Redesigning a Two-Helix Minibinder Against Ribosome-Binding Factor A

The target is bacterial ribosome-binding factor A, a small protein that helps mature the small ribosomal subunit. All structures and binding outcomes described here are computed, not measured in a laboratory.

Target sequence: MSNRVEKLNSEFKRYIAELLQKKVKDPRITEMYTILEVDCDKELTTAKVYVSVYSTDEQRAAQTFLAIKESEPLLRKEIGRSMHIRKVPQFVFIPDTTMKYAQKITELLNEISKD

Starting design, a 63-residue minibinder: SRNRRKVRRIMKKAKEIFAEIKDIDSYEFRMKKLSRLLEERGFDPEDIEEFEEEAIEEFEEEQ

The two are predicted to dock like this:
């Protein structure tokens, strides 16, 4: 049932992003962030949620990520209600610094492709 | 082949780029993103998968 899991991943990604914006009123969320991808296991027990936080302030970025991570119980409750599903996976939030690596990888690929 | 050697070289340098990543899930995410980019560039999926798996195993062993 890979198509079902892929569909769930897309729906979880959308709902998490919307709920963080509209329902989570944690003042520690001060920095811009993106929900990059959701990877739910086939048994629907755990879903990895990859998050990038964009900030020049390391402390505020860490604070923003921590608040997102601590929102997990609220997110699970709201998603269960909104999607009308009995089994909502536990969301495990994983930090990722997409901008830090994207440019370096692009330069690496371009360098080796030329040679 | 030459393309296989390029994939291996890219993966080794990517390990250096990702050197400060301490979490296996973050590392795997980055490697999967790189693998997708390599497929888009026309590299052989079998070579990509082989070296991706090797990189992840090496990361786990270094933990």
């Amino acid at each position: 049932m890979s198509n079902r899991v892929e569909k769930l991943n897309s729906e979880f990604k959308r709902y998490i992003a919307e709920l963080l914006q509209k329902k989570v009123k944690d003042p520690r969320i001060t920095e811009m962030y993106t929900i990059l991808e959701v990877d739910c296991d086939k048994e629907l027990t755990t879903a990895k949620v990859y998050v990038s936080v964009y900030s020049t302030d390391e402390q505020r970025a860490a604070q923003t990520f921590l608040a997102i991570k601590e929102s997990e119980p609220l997110l699970r409750k709201e998603i269960g209600r909104s999607m009308h599903i009995r089994k909502v996976p536990q969301f495990v939030f994983i930090p990722d610094t997409t901008m830090k690596y994207a440019q370096k990888i692009t330069e690496l690929l371009n360098e080796i492709s030329k040679d | 082949s030459r393309n296989r050697r390029k994939v291996r070289r890219i993966m080794k340098k990517a390990k250096e780029i990702f050197a400060e990543i301490k979490d296996i899930d973050s590392y795997e995410f980055r490697m999967k993103k790189l693998s997708r980019l390599l497929e888009e560039r026309g590299f052989d999926p079998e070579d990509i998968e082989e070296f991706e798996e090797e990189a992840i195993e090496e990361f786990e062993e270094e933990q």

Two binder helices and the loop between them form the modelled interface. Helix 1 lies against the target's helical stretch from Lys100 to Ile112: binder Ile10, Ile17 and Phe18 cover a greasy strip that includes target Tyr101, Ile105, Leu108 and Ile112. In the loop, binder Glu20 pairs with target Lys100. Helix 2 begins near the target's strands, where binder Asp25 forms a salt bridge with target Lys48 and binder Phe29 sits among target Leu36, Glu37, Tyr50 and Asp96. It ends with binder Arg41 hydrogen-bonding near the end of the target helix. Each variant below is built on the current lead, which at first is this starting design.

1. The first variant carries two replacements, valine in place of Phe18 on helix 1 and valine in place of Leu34 on helix 2. Phe18 rests on target Tyr101 and Ile105, while Leu34 only grazes target Ile105 and Leu109. The pair is predicted to destabilize the complex severely, and the lead is unchanged. The model offers no trustworthy placement, so new contacts cannot be read. Valine is smaller than either original, so lost greasy surface is a likely cause, though the two effects cannot be separated.

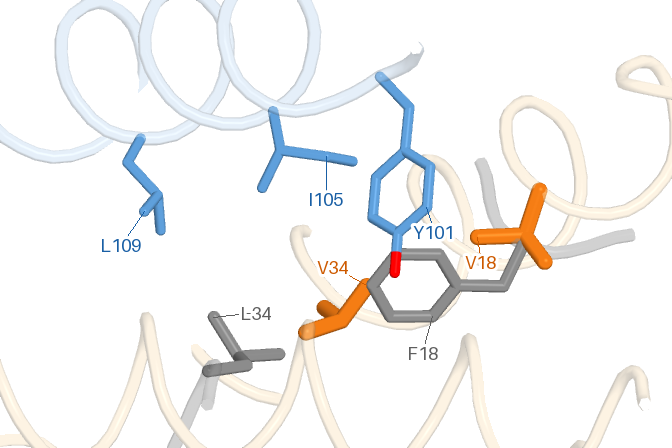
Binder Phe18 and Leu34 (gray) and their valine replacements (orange) near target Tyr101, Ile105 and Leu109 (blue). Dashes in these pictures mark polar contacts in a single prediction; only those that persist from model to model count as bonds in the text.

2. This variant puts glutamate in place of Arg30 and alanine in place of Leu34, both on helix 2. Arg30 forms a salt bridge with target Asp96 and leans on target Tyr101; Leu34 makes only its slight contacts. Predicted affinity is lower, and the starting design remains the lead. Again the pose is too uncertain to interpret. Glutamate would bring negative charge towards the negative target Asp96, which may contribute, but the alanine could matter too.

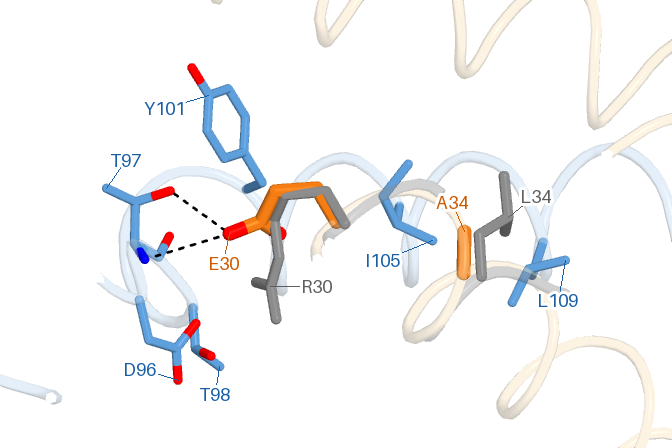
Glutamate for binder Arg30 and alanine for Leu34, with target Asp96, Thr97, Thr98, Tyr101, Ile105 and Leu109.

3. Here leucine stands in place of Ile17 on helix 1, and tryptophan in place of Asp25 at the start of helix 2. Ile17 packs against target Tyr101, Lys104, Ile105 and Leu108; Asp25 holds its salt bridge with target Lys48 and also touches target Ile94. The variant underperforms in silico and is set aside. No reliable pose emerges. Tryptophan cannot supply the negative charge that pairs with the lysine, a plausible reason, but the leucine's share is unknown.

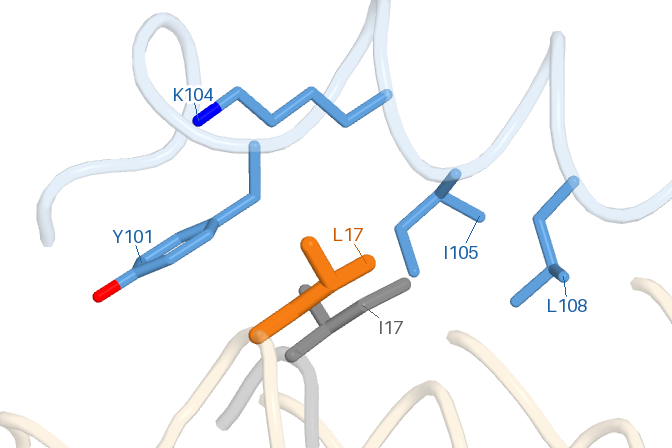
Leucine in place of binder Ile17, beside target Tyr101, Lys104, Ile105 and Leu108.

4. Two replacements on helix 2 come next, glutamine in place of Ser26 and asparagine in place of Arg30. The Ser26 side chain hydrogen-bonds to the backbone of target Pro95, and Arg30 has its salt bridge with target Asp96 and its contact with target Tyr101. The modelled interface improves by a large margin, so both replacements are carried forward in a new current lead. Gln26 keeps the hydrogen bond to Pro95 and adds contact with target Thr97; Asn30 hydrogen-bonds to Thr97 and touches target Thr98. Elsewhere, binder Phe29 trades Asp96 for Thr98, Lys32 pairs with target Asp39, and Leu34 now packs on target Leu109. Polar side chains probably suit these threonines, but credit belongs to the pair.

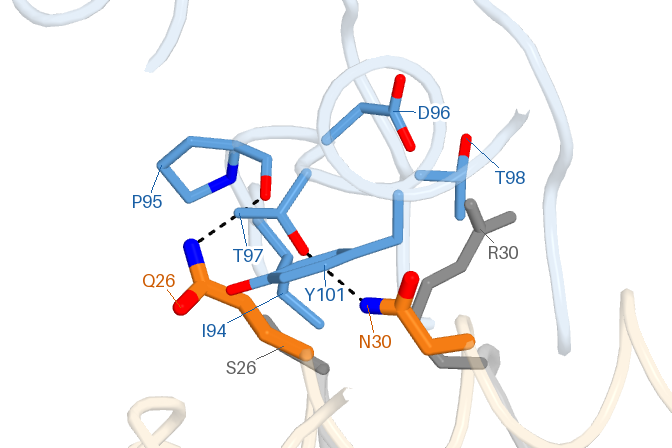
Glutamine for binder Ser26 and asparagine for Arg30, near target Ile94, Pro95, Asp96, Thr97, Thr98 and Tyr101.

5. A single replacement follows: tyrosine in place of Phe29 on helix 2. In the current lead, Phe29 packs on target Leu36, Glu37, Tyr50 and Thr98. The variant ranks far worse, and phenylalanine stays. Tyr29 still reaches Tyr50 and Thr98 and meets target Asp96, but contact with Leu36 and Glu37 is gone. The added hydroxyl makes the ring larger and more polar, which may not suit this pocket.

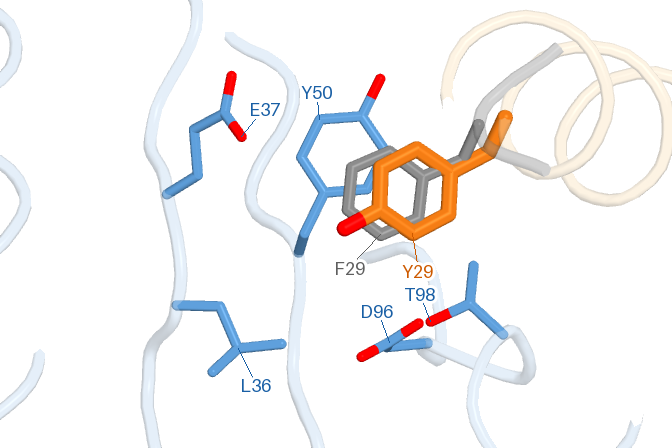
Tyrosine in place of binder Phe29, with target Leu36, Glu37, Tyr50, Asp96 and Thr98.

6. In the loop, this variant has phenylalanine in place of Glu20. Glu20 forms a salt bridge with target Lys100 and both hydrogen-bonds to and packs on target Tyr101. The replacement is predicted to destabilize the complex strongly, and Glu20 is retained. Phe20 still touches Tyr101, but the binder adopts a different pose. Losing the charge that answers Lys100 is the likeliest explanation.

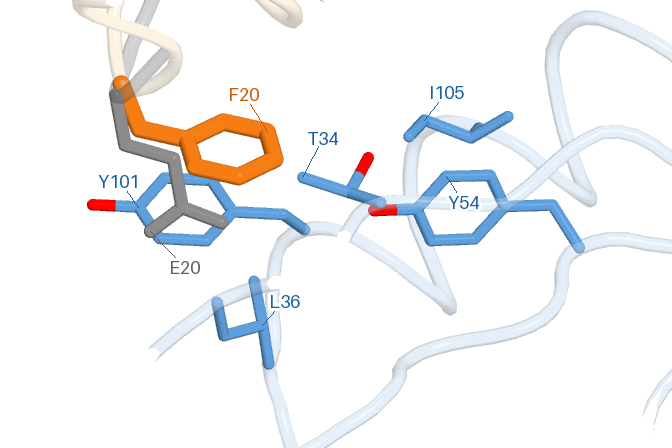
Phenylalanine in place of binder Glu20, the old binder laid onto the new pose, with target Thr34, Leu36, Tyr54, Tyr101 and Ile105.

7. Both replacements here are on helix 2, isoleucine in place of Phe29 and methionine in place of Arg41. Phe29 has the contacts described above; Arg41 packs on target Leu109 and hydrogen-bonds to its backbone and to target Asn110 and Ser113. Predicted affinity is much lower, leaving the lead as it was. Ile29 loses target Leu36 and Glu37, and Met41 keeps only Leu109. Methionine cannot replace arginine's hydrogen bonds, and isoleucine lacks an aromatic ring; either change could be responsible.

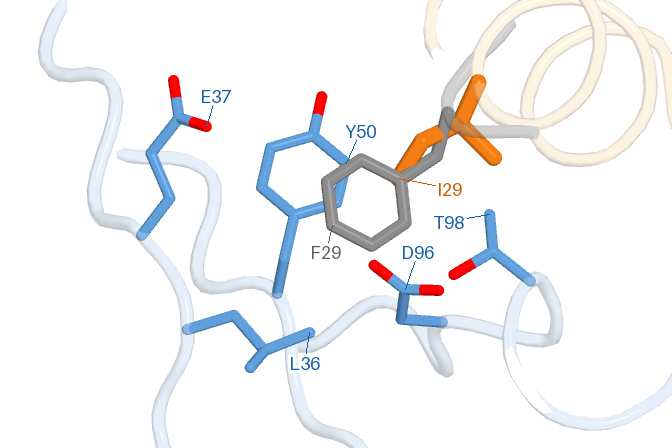
Isoleucine in place of binder Phe29, with target Leu36, Glu37, Tyr50, Asp96 and Thr98.

8. This variant pairs tryptophan in place of Phe18 on helix 1 with phenylalanine in place of Leu38 on helix 2. Phe18 sits on target Tyr101 and Ile105, and Leu38 on target Leu109. The modelled interface deteriorates badly, and neither replacement is kept. The whole pose shifts: Trp18 retains only Ile105, Phe38 moves to target Ile112, and binder Phe29 and Asn30 both lose target Thr98. Two larger rings at once may be hard to accommodate, but the culprit is not isolated.

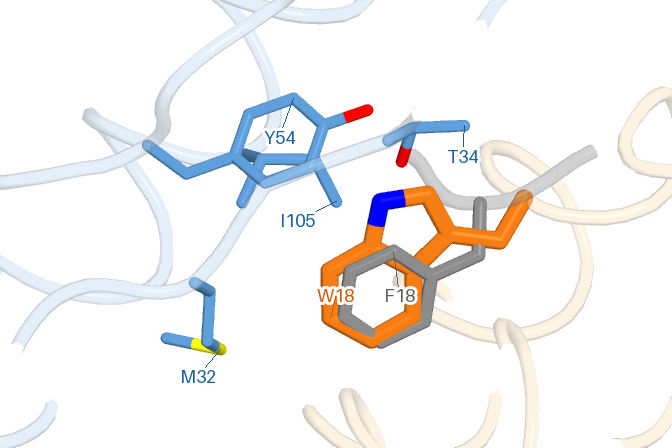
Tryptophan in place of binder Phe18, the old binder laid onto the new pose, with target Met32, Thr34, Tyr54 and Ile105.

9. Position 29 is revisited with leucine in place of Phe29, which in the lead covers target Leu36, Glu37, Tyr50 and Thr98. The variant underperforms by a wide margin in silico, so phenylalanine remains. Leu29 touches Tyr50, Thr98 and target Asp96 but misses Leu36 and Glu37, and binder Asn30 loses its hydrogen bond to target Thr97. Leucine is greasy but has no flat ring, which may leave the pocket poorly filled.

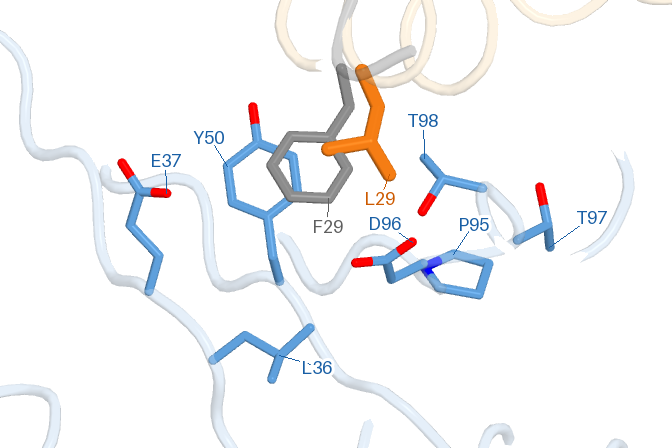
Leucine in place of binder Phe29, with target Leu36, Glu37, Tyr50, Pro95, Asp96, Thr97 and Thr98.

10. At the start of helix 2, this variant has methionine in place of Asp25, the residue that pairs with target Lys48 and packs on target Ile94. It ranks far worse, and aspartate stays in the lead. The binder lands in a different pose, with Met25 against target Ala17 and Glu18. An uncharged side chain cannot form the salt bridge with Lys48, which probably weakens the original placement.

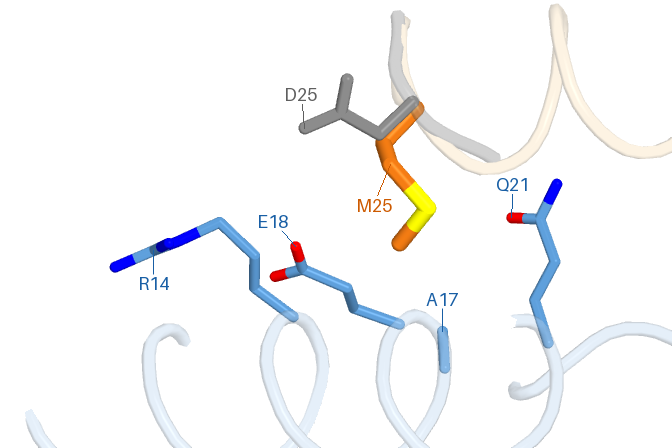
Methionine in place of binder Asp25, the old binder laid onto the new pose, with target Arg14, Ala17, Glu18 and Gln21.

11. Two helix 2 leucines change together, with isoleucine in place of Leu34 and valine in place of Leu37. Both originals pack on target Leu109. The pair is predicted to destabilize the complex greatly, and both leucines stay. Ile34 turns to target Leu108, Val37 keeps Leu109, and several neighbouring contacts rearrange, with binder Ile10 losing Leu109. Altered side-chain shape may upset the packing, though the contacts do not show which replacement matters more.

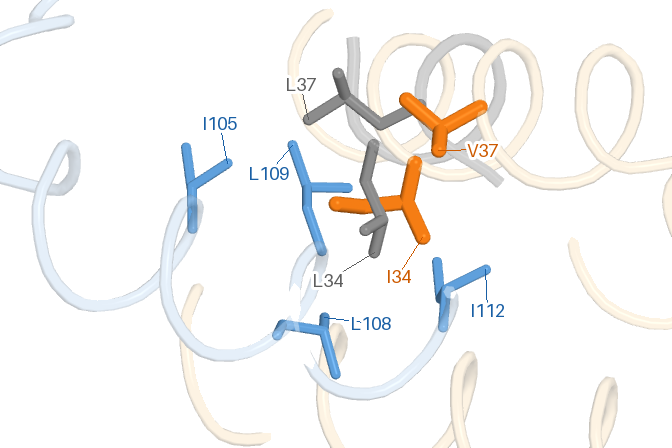
Isoleucine for binder Leu34 and valine for Leu37, beside target Ile105, Leu108, Leu109 and Ile112.

12. This variant has aspartate in place of Glu20 in the loop and tyrosine in place of Phe29 on helix 2. Glu20 engages target Lys100 and Tyr101; Phe29 fills its usual site by target Leu36, Glu37, Tyr50 and Thr98. Predicted affinity falls steeply, and the lead is unchanged. Asp20 keeps every contact of Glu20. Tyr29 gains a hydrogen bond to target Asp96 yet loses Leu36 and Glu37. Since tyrosine alone already costs a great deal at position 29, it probably drives the drop, while the effect of aspartate stays unresolved.

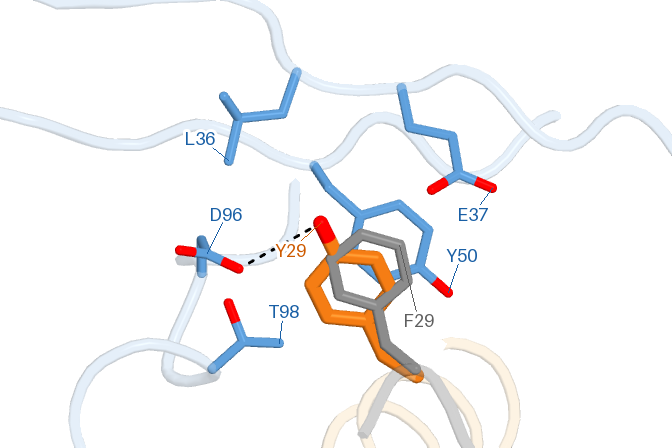
Tyrosine in place of binder Phe29, with target Leu36, Glu37, Tyr50, Asp96 and Thr98.

13. On helix 1, tyrosine takes the place of Arg9, which packs on target Ile112. The variant ranks level with the lead, which is kept as it is, arginine included. Tyr9 still packs on Ile112, though binder Ile10 loses target Leu108 and binder Leu38 loses target Leu109. The preserved contact fits a near-neutral result, suggesting a tolerant position.

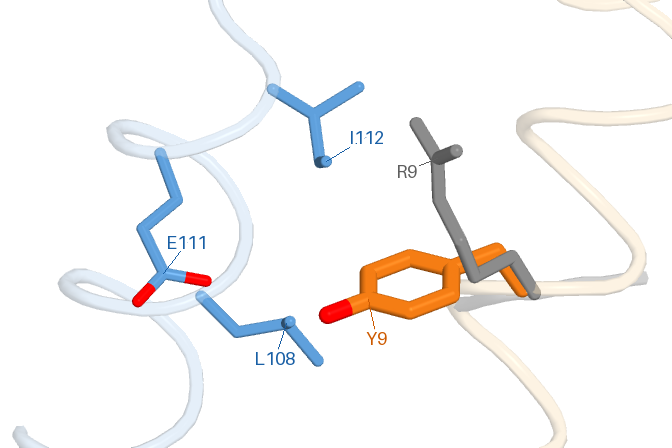
Tyrosine in place of binder Arg9, with target Leu108, Glu111 and Ile112.

14. One turn of attention further along helix 1, arginine stands in place of Ile10, which packs on target Leu108, Leu109 and Ile112. The modelled interface deteriorates sharply, and isoleucine is retained. Arg10 holds on to Leu108 and hydrogen-bonds to the backbone of target Glu111, but Leu109 and Ile112 are lost. A charged side chain is probably a poor match for this greasy patch, and one hydrogen bond does not make up for it.

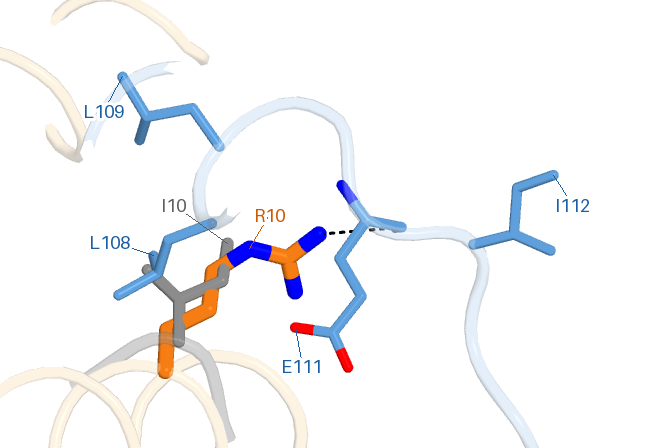
Arginine in place of binder Ile10, with target Leu108, Leu109, Glu111 and Ile112.

15. This variant combines arginine in place of Glu20 with isoleucine in place of Phe29. The originals are the loop partner of target Lys100 and Tyr101, and the helix 2 ring beside target Leu36, Glu37, Tyr50 and Thr98. It ranks far worse, so neither replacement is adopted. The model gives no dependable pose. Arginine would set positive charge near the positive Lys100, a likely penalty, but the isoleucine is not separated from it.

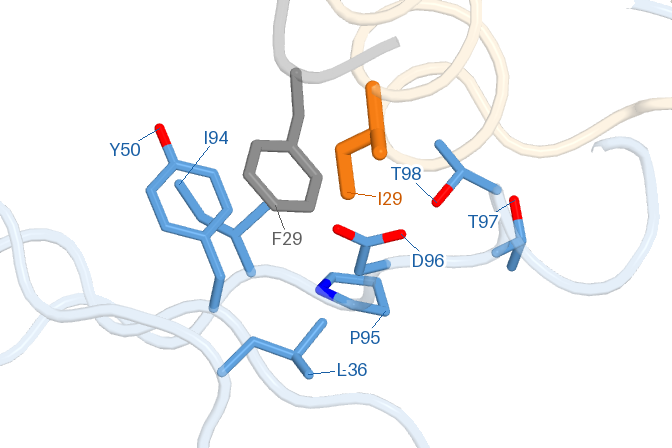
Isoleucine in place of binder Phe29, with target Leu36, Tyr50, Ile94, Pro95, Asp96, Thr97 and Thr98.

16. Methionine now takes the place of Phe29, again the residue packed on target Leu36, Glu37, Tyr50 and Thr98. The variant underperforms in silico, plainly though not drastically, and phenylalanine holds its place. Met29 touches Tyr50, Thr98 and target Asp96 but not Leu36 or Glu37, and binder Asp25 no longer packs on target Lys48. A long, flexible, greasy chain seems only a partial substitute for the ring.

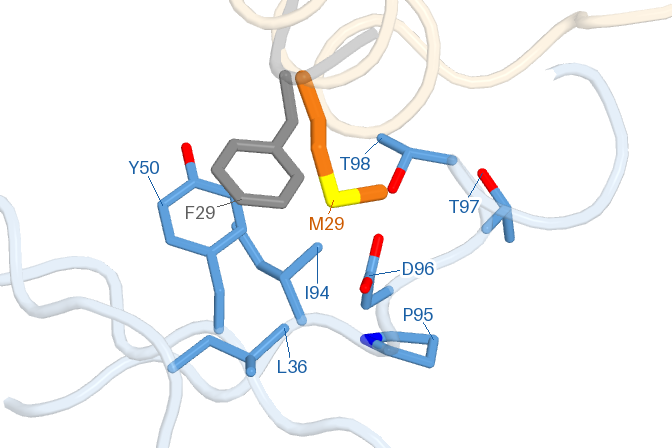
Methionine in place of binder Phe29, with target Leu36, Tyr50, Ile94, Pro95, Asp96, Thr97 and Thr98.

17. Further down helix 2, this variant has glutamine in place of Leu37, which packs on target Leu109. Predicted affinity is higher, and Gln37 joins Gln26 and Asn30 in the new current lead. The contact with Leu109 persists and no other changes appear, so the contacts do not explain the gain. Perhaps a polar side chain is simply well tolerated here.

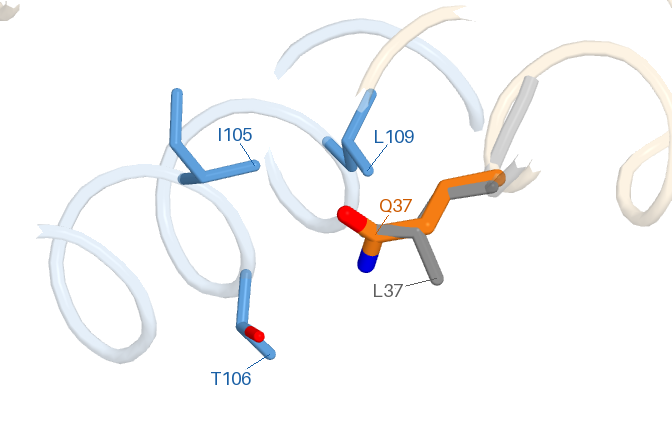
Glutamine in place of binder Leu37, with target Ile105, Thr106 and Leu109.

18. With Gln37 in place, tyrosine is tried once more in place of Phe29, whose partners are still target Leu36, Glu37, Tyr50 and Thr98. The variant is predicted to destabilize the complex strongly, and the lead stands. Tyr29 keeps Tyr50 and Thr98 but loses Leu36 and Glu37, while binder Gln26 loses its hydrogen bond to the backbone of target Pro95. The extra hydroxyl again looks unsuited to this site.

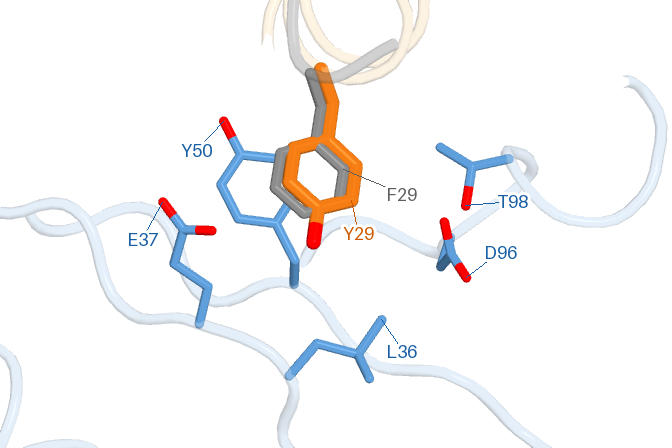
Tyrosine in place of binder Phe29 in the Gln37 background, with target Leu36, Glu37, Tyr50, Asp96 and Thr98.

19. Two helix 1 replacements are combined, leucine in place of Ile10 and tryptophan in place of Phe18. Ile10 packs on target Leu108, Leu109 and Ile112, and Phe18 on target Tyr101 and Ile105. The variant outperforms the lead in silico, and both replacements are carried forward. Leu10 and Trp18 keep all those contacts, while binder Asn30 gains a hydrogen bond to the backbone of target Thr97. Some contacts disappear, including binder Arg9 with Ile112. Tryptophan's larger aromatic surface may help, but the pair's effects are not separated.

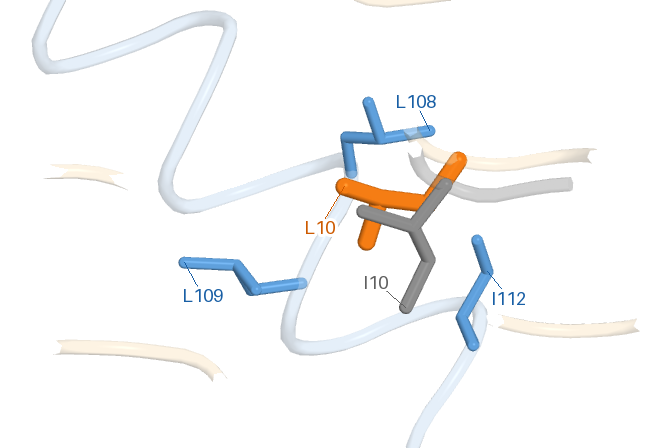
Leucine in place of binder Ile10, with target Leu108, Leu109 and Ile112.

The best design overall is this last variant, with Leu10, Trp18, Gln26, Asn30 and Gln37. It is predicted to bind far better than the starting design, and its modelled interface is confident.

Final design: SRNRRKVRRLMKKAKEIWAEIKDIDQYEFNMKKLSRQLEERGFDPEDIEEFEEEAIEEFEEEQ

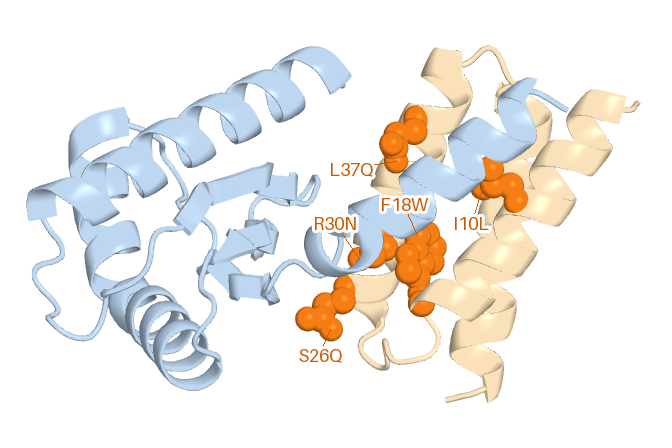
The whole final complex, target pale blue and binder pale orange, with the side chains that differ from the start as orange spheres.

What this target wants from a binder

The predictions favor a greasy helix 1 against the target's helix. Position 10 needs an aliphatic side chain facing target Leu108, Leu109 and Ile112; arginine there is costly. Position 18 seems to want an aromatic ring on target Tyr101 and Ile105. Tryptophan succeeds alongside Leu10 but fails alongside Phe38, so its surroundings matter. Position 9 is tolerant.

Position 29 gives the clearest lesson: keep phenylalanine. Tyrosine, leucine and methionine each rank worse alone, isoleucine fails in both combinations, and wherever a pose can be read, contact with target Leu36 and Glu37 is lost.

Charge matters at two points. Position 25 should stay negative opposite target Lys48, and position 20 negative opposite target Lys100. Phenylalanine at 20 and methionine at 25 each fail alone, whereas aspartate at 20 remains an open question.

Around target Pro95, Thr97 and Thr98, polar, uncharged side chains at positions 26 and 30 are favored as a pair. Near target Leu109, glutamine at 37 is favored. Leucines at 34 and 38 and arginine at 41 are the cautious choices, since their replacements were tested only in combinations. Above all, the predictions advise against putting charge into the greasy strip, removing charge that faces a target lysine, or reshaping the pocket around Phe29.